# Editing a nanobody against a carrier domain-containing protein

The target is a carrier domain-containing protein from Streptomycetaceae.

Target sequence: MNGRELLAQCVSAPGVLDSLTDDQDLREAGLNSGEIVLAVMRLEERLGRALDDDEIASVTTIAGIDALLRPAGGPTADTQDAA

Starting nanobody, numbered sequentially along the chain: QVQLVESGGGLVQPGGSLRLSCAASGFLFIVYAMNWVRQPPGKGLEWVSGISFDGSTTTYADSVEGRFTIIRDNDKKMVYLQMTSLKTEDTAVYYCAKDRKPGSTVFGDLGALDSEGQGTQVTVSS

Modelled complex:
């Protein structure tokens, strides 16, 4: 799962993501704070851990979310589908 | 790094008013509930007030409800505590604190908060 797929679960109008660049600030593109909070919660669920404050600050761009989702190359226990 | 800088404290007579300010930086302010906590002389910390990440919910300790108002400004990354009808019992160092969990709607749990600032002294004395 990548950042665009994750955000599509979090926004009311997923089509808005199609026009966004990966570096564009999500808040300026119209995502509200509730949608960003939900994105953080989905990331924490997927990663199986709490994000720290710096990681949460990166949830303002698709690129930041992609960087958090990048697998460490470890076992499948880190994937949601394996559960 | 989380930085919370409190200001606006001072010496005031009973019945007076003060407005405390908290300037926040180093974290994504808009996703965290913010709180005021205080430490009276010779006592432990006590929770005073909280405001949800979007400002839709405000909560207060019983001892300050009706007298204090918590406000946030997400554009400026500021939290305020408007205090009125101050009593000598309100004398304390006041701290701004962020909730550790993004989007939390649970208030009053000191263990869930990060308090990083030096605080601002409020003294209510005749």
């Amino acid at each position: 799962m990548n950042g665009r797929e994750l955000l599509a679960q979090c926004v009311s109008a997923p089509g808005v993501l199609d026009s966004l660049t990966d570096d564009q600030d999500l808040r300026e593109a119209g995502l509200n704070s509730g949608e960003i909070v939900l994105a953080v919660m989905r990331l924490e669920e997927r990663l199986g851990r709490a994000l720290d404050d710096d990681e949460i600050a990166s949830v303002t761009t698709i690129a930041g979310i992609d960087a958090l989702l990048r697998p460490a190359g470890g076992p499948t226990a880190d994937t949601q589908d394996a559960a | 790094q989380v930085q919370l800088v409190e200001s606006g404290g001072g010496l005031v007579q009973p019945g007076g008013s003060l407005r405390l300010s908290c300037a926040a930086s180093g974290f994504l302010f808009i996703v965290y509930a913010m709180n005021w906590v205080r430490q009276p002389p010779g006592k432990g910390l006590e929770w005073v007030s909280g405001i949800s990440f979007d400002g839709s919910t405000t909560t207060y300790a019983d001892s300050v409800e009706g007298r204090f108002t918590i406000i946030r400004d997400n554009d400026k990354k500021m939290v305020y505590l408007q205090m009125t009808s101050l009593k000598t019992e309100d004398t304390a160092v006041y701290y701004c604190a962020k909730d550790r969990k993004p989007g939390s709607t649970v208030f009053g749990d000191l263990g869930a908060l990060d308090s990083e600032g030096q605080g601002t002294q409020v003294t209510v004395s005749s």

All structures and outcomes here are computed predictions, and none has been checked by experiment.

## Variant 1: isoleucine 30 to aspartate, threonine 57 to isoleucine, lysine 101 to threonine

In the starting binder, the first working design, Ile30 lies against target Arg27 and Ser33, while Thr57 and Lys101 make no lasting contact. Introduced together, these edits leave predicted affinity about the same, and none is kept. Asp30 forms a salt bridge with Arg27 and a hydrogen bond to Ser33. These may compensate for the lost packing, though the other edits could mask a cost.

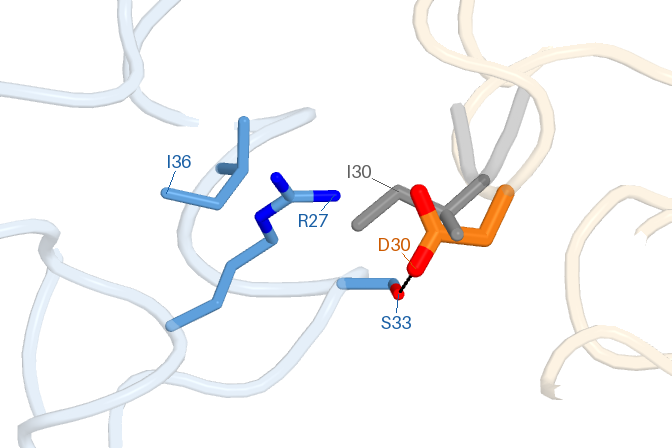
Isoleucine 30 to aspartate, with the old side chain gray, the new one orange, and target Arg27, Ser33 and Ile36 blue. Here and below, any dashes link polar atoms that lie close in one sampled model; the text counts only contacts that most of the models share.

## Variant 2: glycine 26 to lysine, valine 31 to tryptophan, aspartate 54 to tyrosine

Binder Val31 rests on Ile36 and Val37 of a target helix, Asp54 grazes target Ser33, and Gly26 has no steady partner. Compared with the working design, predicted binding is far worse. No reliable pose emerges. Tryptophan may be too large for the valine's site, but its effect is not isolated.

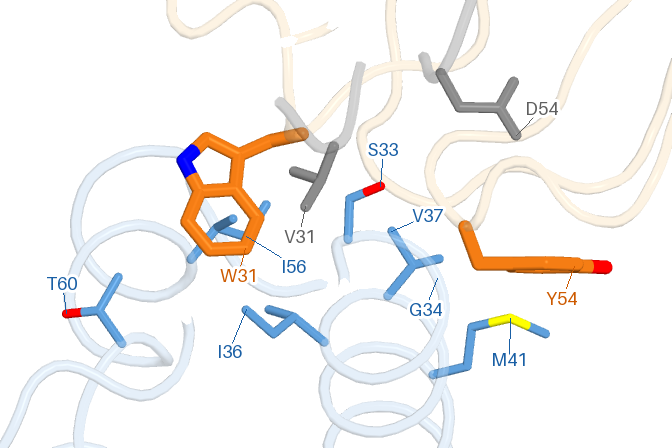
Valine 31 to tryptophan and aspartate 54 to tyrosine, near target Ser33, Ile36 and Val37.

## Variant 3: glycine 103 to leucine

Binder Gly103 just brushes target Val37. When leucine replaces it, modelled binding declines sharply. The binder can no longer be placed with confidence, suggesting that the loop either lacks room for leucine or needs glycine's backbone freedom.

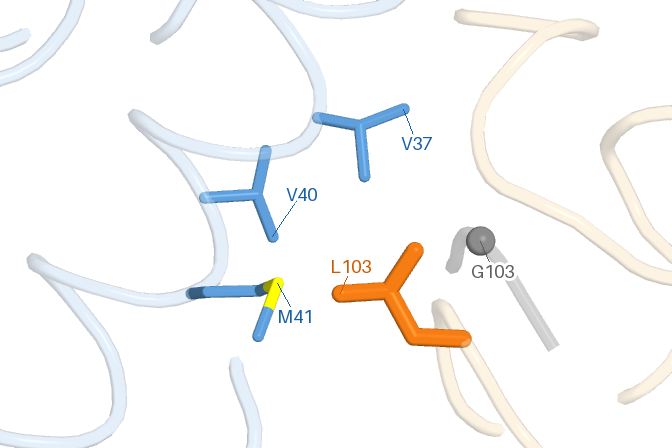
Glycine 103 to leucine, near target Val37, Val40 and Met41.

## Variant 4: leucine 28 to arginine, valine 31 to proline, proline 102 to serine

Binder Leu28 covers target Ile56, Ala57 and Thr60, Val31 meets target Ile36 and Val37, and Pro102 meets target Val40 and Ile56. Judged against the working design, this variant's predicted hold is much looser. Its pose is uncertain. Placing charged and polar groups on this largely nonpolar surface is probably costly, and proline may also distort the loop.

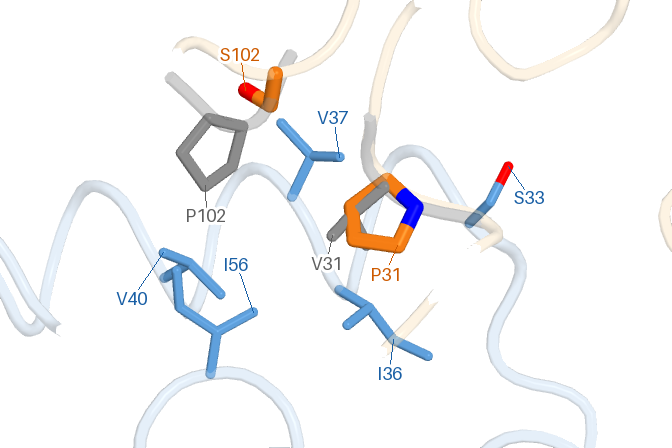
Proline 102 to serine and valine 31 to proline, overlaid on the earlier pose near target Ile36, Val37, Val40 and Ile56.

## Variant 5: isoleucine 30 to glycine, phenylalanine 53 to histidine, lysine 98 to tyrosine

Binder Ile30 touches target Arg27 and Ser33, Phe53 lies over target Ser33, Gly34 and Val37, and Lys98 forms a salt bridge with target Asp53. The edited binder is predicted to fall far short of the working design. It has no dependable pose, plausibly because nonpolar packing and a charge pair are given up together.

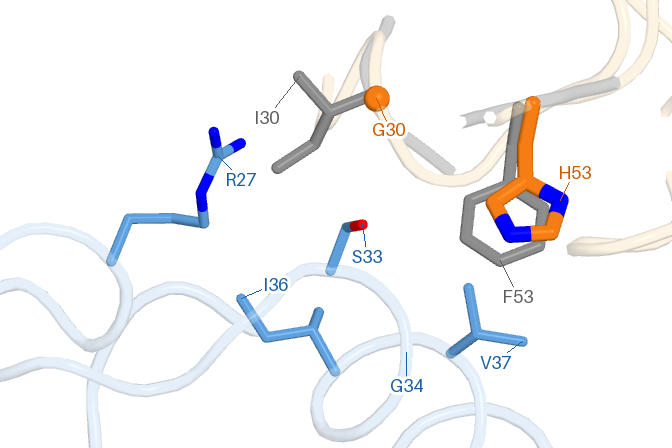
Phenylalanine 53 to histidine and isoleucine 30 to glycine, near target Arg27, Ser33, Gly34 and Val37.

## Variant 6: proline 102 to valine

Binder Pro102 sits against target Val40 and Ile56. Introduced alone, valine roughly conserves predicted affinity and is not kept. It retains both partners and also reaches target Val37, so either compact nonpolar residue seems to suit this patch.

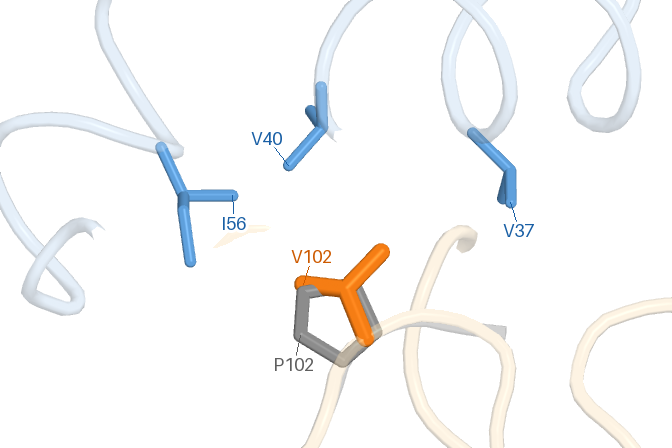
Proline 102 to valine, near target Val37, Val40 and Ile56.

## Variant 7: tyrosine 32 to asparagine

Binder Tyr32 hydrogen-bonds to target Asp53 and leans on target Ile56. Predicted binding is better than that of the working design, and Asn32 is carried forward. The asparagine has no steady target contact, but binder Phe27 now settles against target Asp53. The loop may shift, although the contacts do not fully explain the gain.

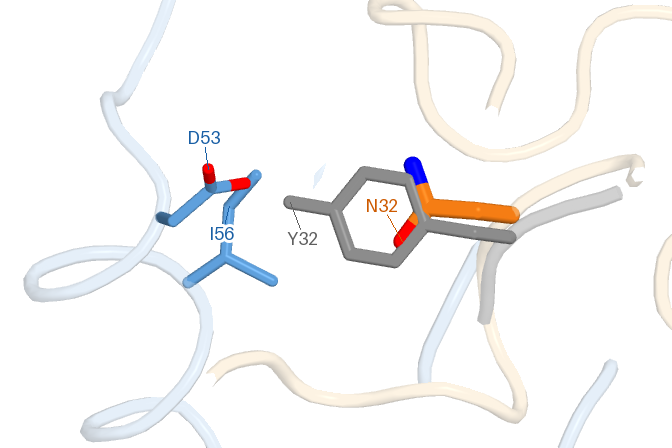
Tyrosine 32 to asparagine, near target Asp53 and Ile56.

## Variant 8: isoleucine 30 to aspartate

Binder Ile30 still lies against target Arg27 and Ser33. When aspartate is introduced into the working design, predicted binding declines. Asp30 pairs with Arg27 but lacks the hydrogen bond to Ser33 seen in variant 1. The salt bridge alone probably cannot repay the lost packing and the cost of stripping water from a charge.

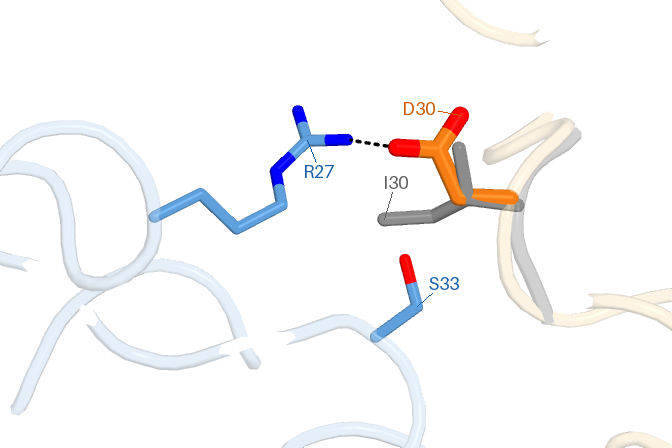
Isoleucine 30 to aspartate, near target Arg27 and Ser33.

## Variant 9: proline 102 to valine, alongside Asn32

Binder Pro102 again starts against target Val40 and Ile56. Judged against the working design, the variant's modelled hold is neither firmer nor looser, so proline stays. Valine adds target Val37 as before, while binder Val2 loses touch with target Asp53. An added contact need not bring a net gain.

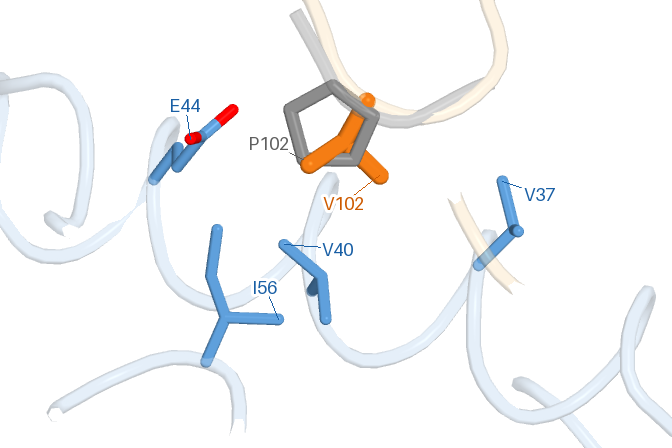
Proline 102 to valine, near target Val37, Val40, Glu44 and Ile56.

## Variant 10: asparagine 32 to tyrosine, alanine 33 to asparagine, proline 102 to valine

Binder Asn32 and Ala33 make no lasting target contact, and Pro102 touches target Val40 and Ile56. The binder with these edits is predicted to outbind the working design by a wide margin, and all three are carried forward.

Tyr32 regains target Asp53 and Ile56, and Val102 spans target Val37, Val40 and Ile56. Binder Leu28 picks up target Arg27 and Ala57, while binder Val2 and Phe27 leave target Asp53. Only Asn33 distinguishes this sequence from variant 6, which points to that edit, at least in the company of Tyr32 and Val102. Since Asn33 has no steady target partner, it may act by shaping the binder's loops.

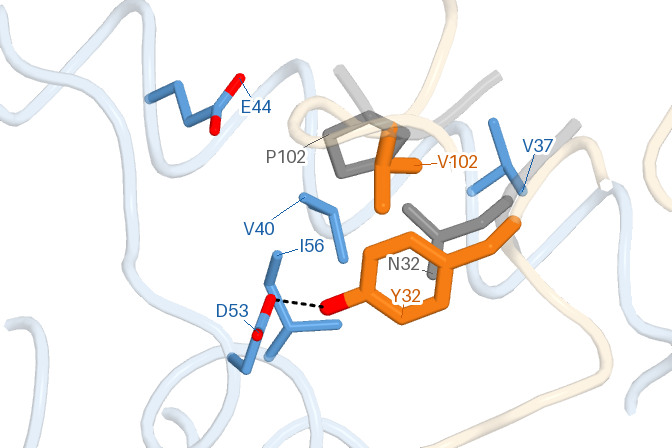
Proline 102 to valine and asparagine 32 to tyrosine, near target Val37, Val40, Asp53 and Ile56.

## Variant 11: arginine 100 to asparagine

Binder Arg100 only grazes target Asp53. Introduced into the binder, asparagine leaves computed affinity about level and is not kept. Asn100 has no steady contact, binder Leu28 loses target Arg27, and binder Val102 loses target Ile56. The arginine appears to contribute little despite the nearby acid.

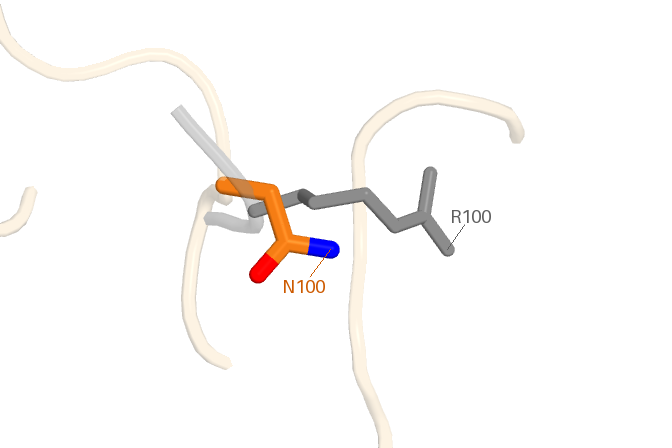
Arginine 100 to asparagine, with no target residue close enough to draw.

## Variant 12: valine 31 to threonine

Binder Val31 nestles against target Ile36 and Val37. Relative to the working design, predicted binding is far worse. Thr31 keeps Val37 but loses Ile36, and binder Leu28 parts from target Arg27. Threonine has nearly the shape of valine, with a hydroxyl in place of a methyl, so the likely cause is polarity at a hydrophobic site.

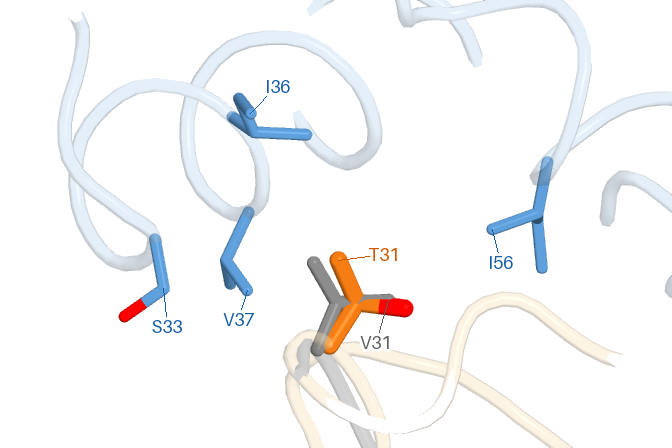
Valine 31 to threonine, near target Ser33, Ile36, Val37 and Ile56.

## Variant 13: isoleucine 30 to glutamate, valine 31 to aspartate, phenylalanine 53 to isoleucine

Together, binder Ile30, Val31 and Phe53 cover target Arg27, Ser33, Gly34, Ile36 and Val37. When these edits enter the working design, modelled binding drops steeply. No convincing pose is found. Aspartate is a likely liability where even threonine is poorly tolerated, though the other edits may share the blame.

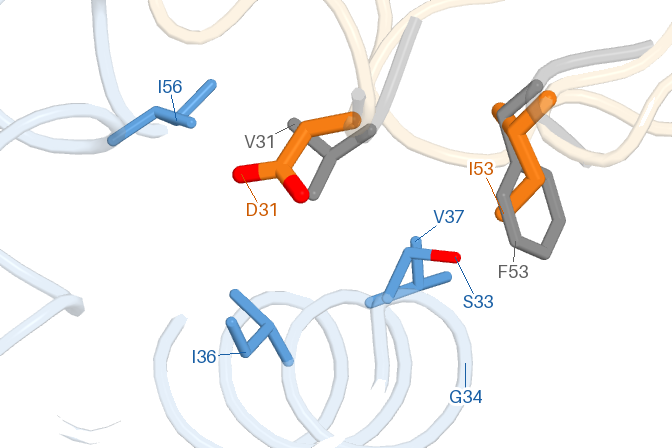
Valine 31 to aspartate and phenylalanine 53 to isoleucine, overlaid on the earlier pose near target Gly34, Ile36 and Val37.

## Variant 14: valine 31 to tryptophan, phenylalanine 53 to tyrosine, valine 102 to isoleucine

Binder Val31, Phe53 and Val102 converge on target Val37 and the surface around it. Judged against the working design, this variant's expected hold is much looser. It has no trustworthy pose. Every edit enlarges a side chain, so crowding is plausible, but it cannot be assigned to one position.

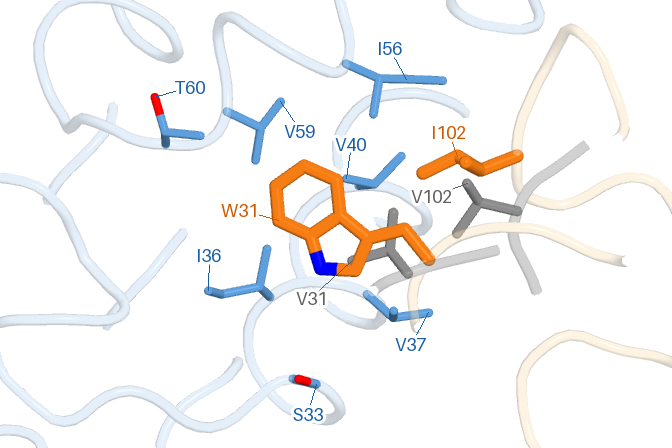
Valine 31 to tryptophan and valine 102 to isoleucine, near target Ile36, Val37, Val40 and Ile56.

## Variant 15: isoleucine 30 to threonine, tyrosine 32 to lysine, aspartate 114 to arginine

Binder Ile30 touches target Arg27 and Ser33, Tyr32 engages target Asp53 and Ile56, and Asp114 lies near the like charge of Asp53. The edited binder is predicted to trail far behind the working design.

Lys32 forms a salt bridge with Asp53, which binder Val2 and Phe27 also touch, and Arg114 has no steady partner. However, Thr30 merely brushes Ser33, the aromatic contact with Ile56 is gone, and binder Leu28 loses Arg27. Better charge matching apparently fails to make up for lost packing.

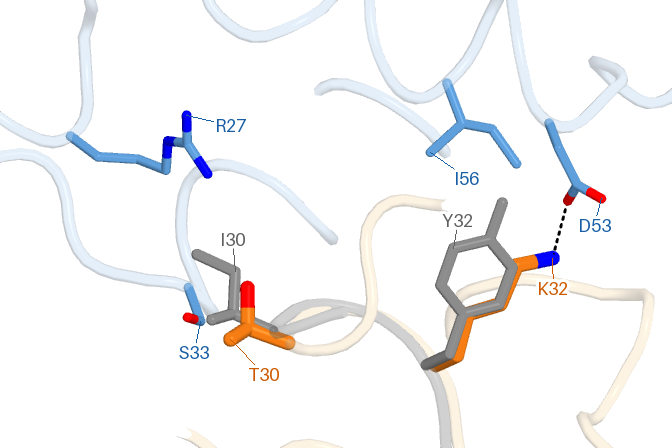
Tyrosine 32 to lysine and isoleucine 30 to threonine, near target Arg27, Ser33, Asp53 and Ile56.

## Variant 16: valine 31 to phenylalanine, lysine 98 to tyrosine, valine 102 to isoleucine

Binder Val31 and Val102 cover target Ile36, Val37, Val40 and Ile56, while Lys98 pairs with target Asp53. Introduced together, the edits severely compromise predicted affinity. The pose is unresolved, and both added bulk and removal of the lysine's charge may contribute.

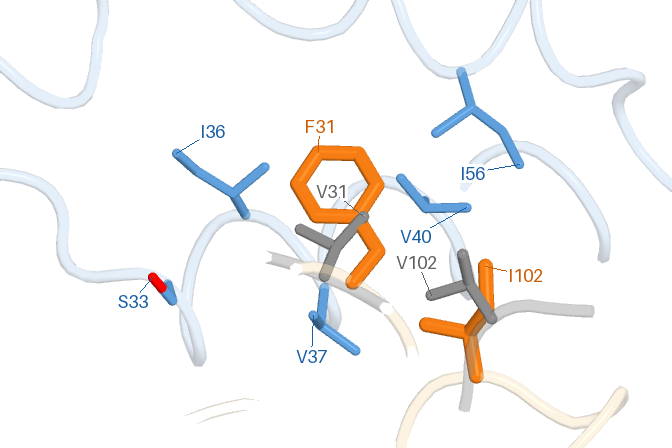
Valine 31 to phenylalanine and valine 102 to isoleucine, near target Ile36, Val37, Val40 and Ile56.

## Variant 17: isoleucine 30 to glutamate, valine 102 to proline, aspartate 109 to asparagine

Binder Ile30 meets target Arg27 and Ser33, Val102 meets target Val37, Val40 and Ile56, and Asp109 makes no lasting contact. Computed binding is far worse than that of the working design. Glu30 forms a salt bridge with Arg27 and still touches Ser33, but Pro102 keeps only Ile56, and binder Leu28 loses Arg27. Reduced nonpolar coverage probably outweighs the new charge pair.

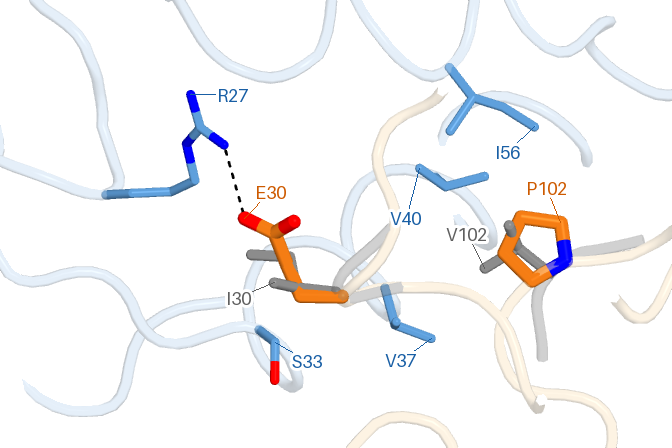
Valine 102 to proline and isoleucine 30 to glutamate, near target Arg27, Ser33, Val37, Val40 and Ile56.

## Variant 18: aspartate 54 to tyrosine

Binder Asp54 makes only glancing contact with target Ser33. When tyrosine takes its place, predicted binding declines. Tyr54 finds no steady partner, and binder Leu28 loses target Arg27. Variant 11 tolerates that same loss, so the contacts leave this result unexplained.

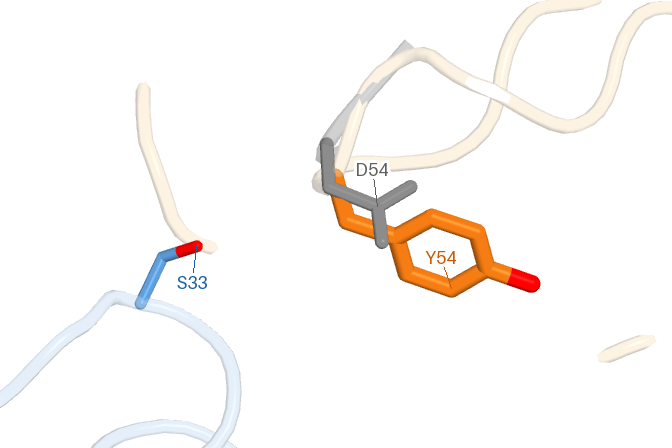
Aspartate 54 to tyrosine, near target Ser33.

## Variant 19: isoleucine 30 to aspartate, valine 102 to proline, threonine 105 to serine

Binder Ile30 rests on target Arg27 and Ser33, and Val102 on target Val37, Val40 and Ile56, while Thr105 has no steady contact. Judged against the working design, this variant's predicted hold is much looser. Asp30 makes both polar bonds seen in variant 1, but Pro102 reaches only Ile56. Proline may fit less well now that binder Asn33 is present, although no variant tests that alone.

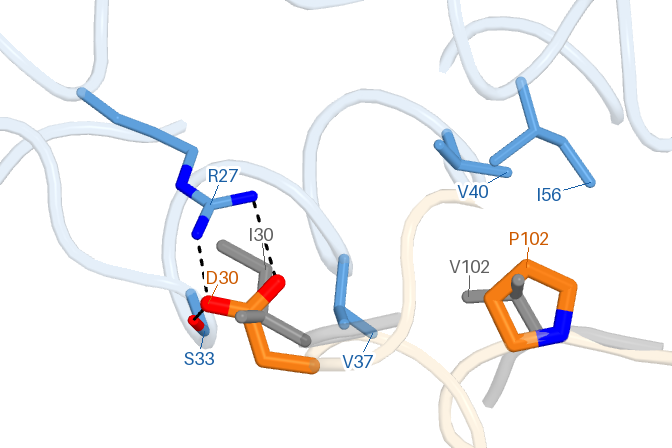
Valine 102 to proline and isoleucine 30 to aspartate, near target Arg27, Ser33, Val37, Val40 and Ile56.

## The final design: alanine 33 to asparagine, proline 102 to valine

Variant 10 is the best design overall and is predicted to bind far better than the start. With Tyr32 restored, it differs from the starting nanobody only by Asn33 and Val102.

Final sequence: QVQLVESGGGLVQPGGSLRLSCAASGFLFIVYNMNWVRQPPGKGLEWVSGISFDGSTTTYADSVEGRFTIIRDNDKKMVYLQMTSLKTEDTAVYYCAKDRKVGSTVFGDLGALDSEGQGTQVTVSS

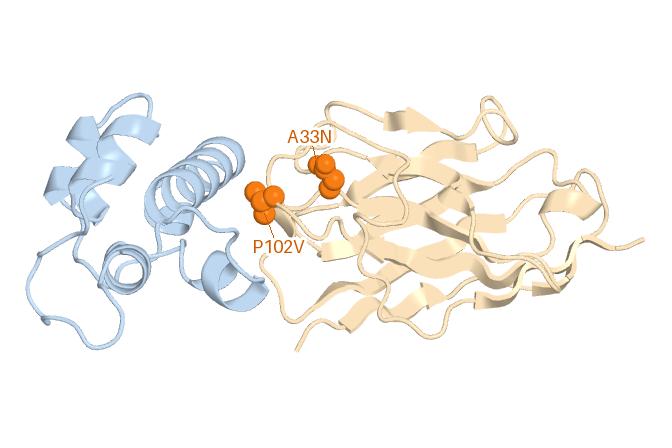
The final complex, with the target pale blue, the binder pale orange, and binder Asn33 and Val102 as orange spheres.

## What this target wants from a binder

The predictions favor compact nonpolar side chains over the helical surface formed by target Ile36, Val37, Val40 and Ile56. Binder position 31 does best with valine, and position 102 accepts valine or, in the earlier designs, proline. Around them, binder Leu28, Ile30 and Phe53 supply aliphatic and aromatic packing, while Tyr32 and Lys98 offer target Asp53 a hydrogen bond and a positive charge. Binder residues with little or no contact matter too: the models prefer asparagine to alanine at 33, aspartate to tyrosine at 54, and glycine to leucine at 103.

The predictions argue against polarity at binder position 31 and against trading Ile30 for a salt bridge with target Arg27. Less certainly, because those edits come only in combinations, they also disfavor an aromatic ring at 31 and the replacement of Leu28, Phe53 or Lys98.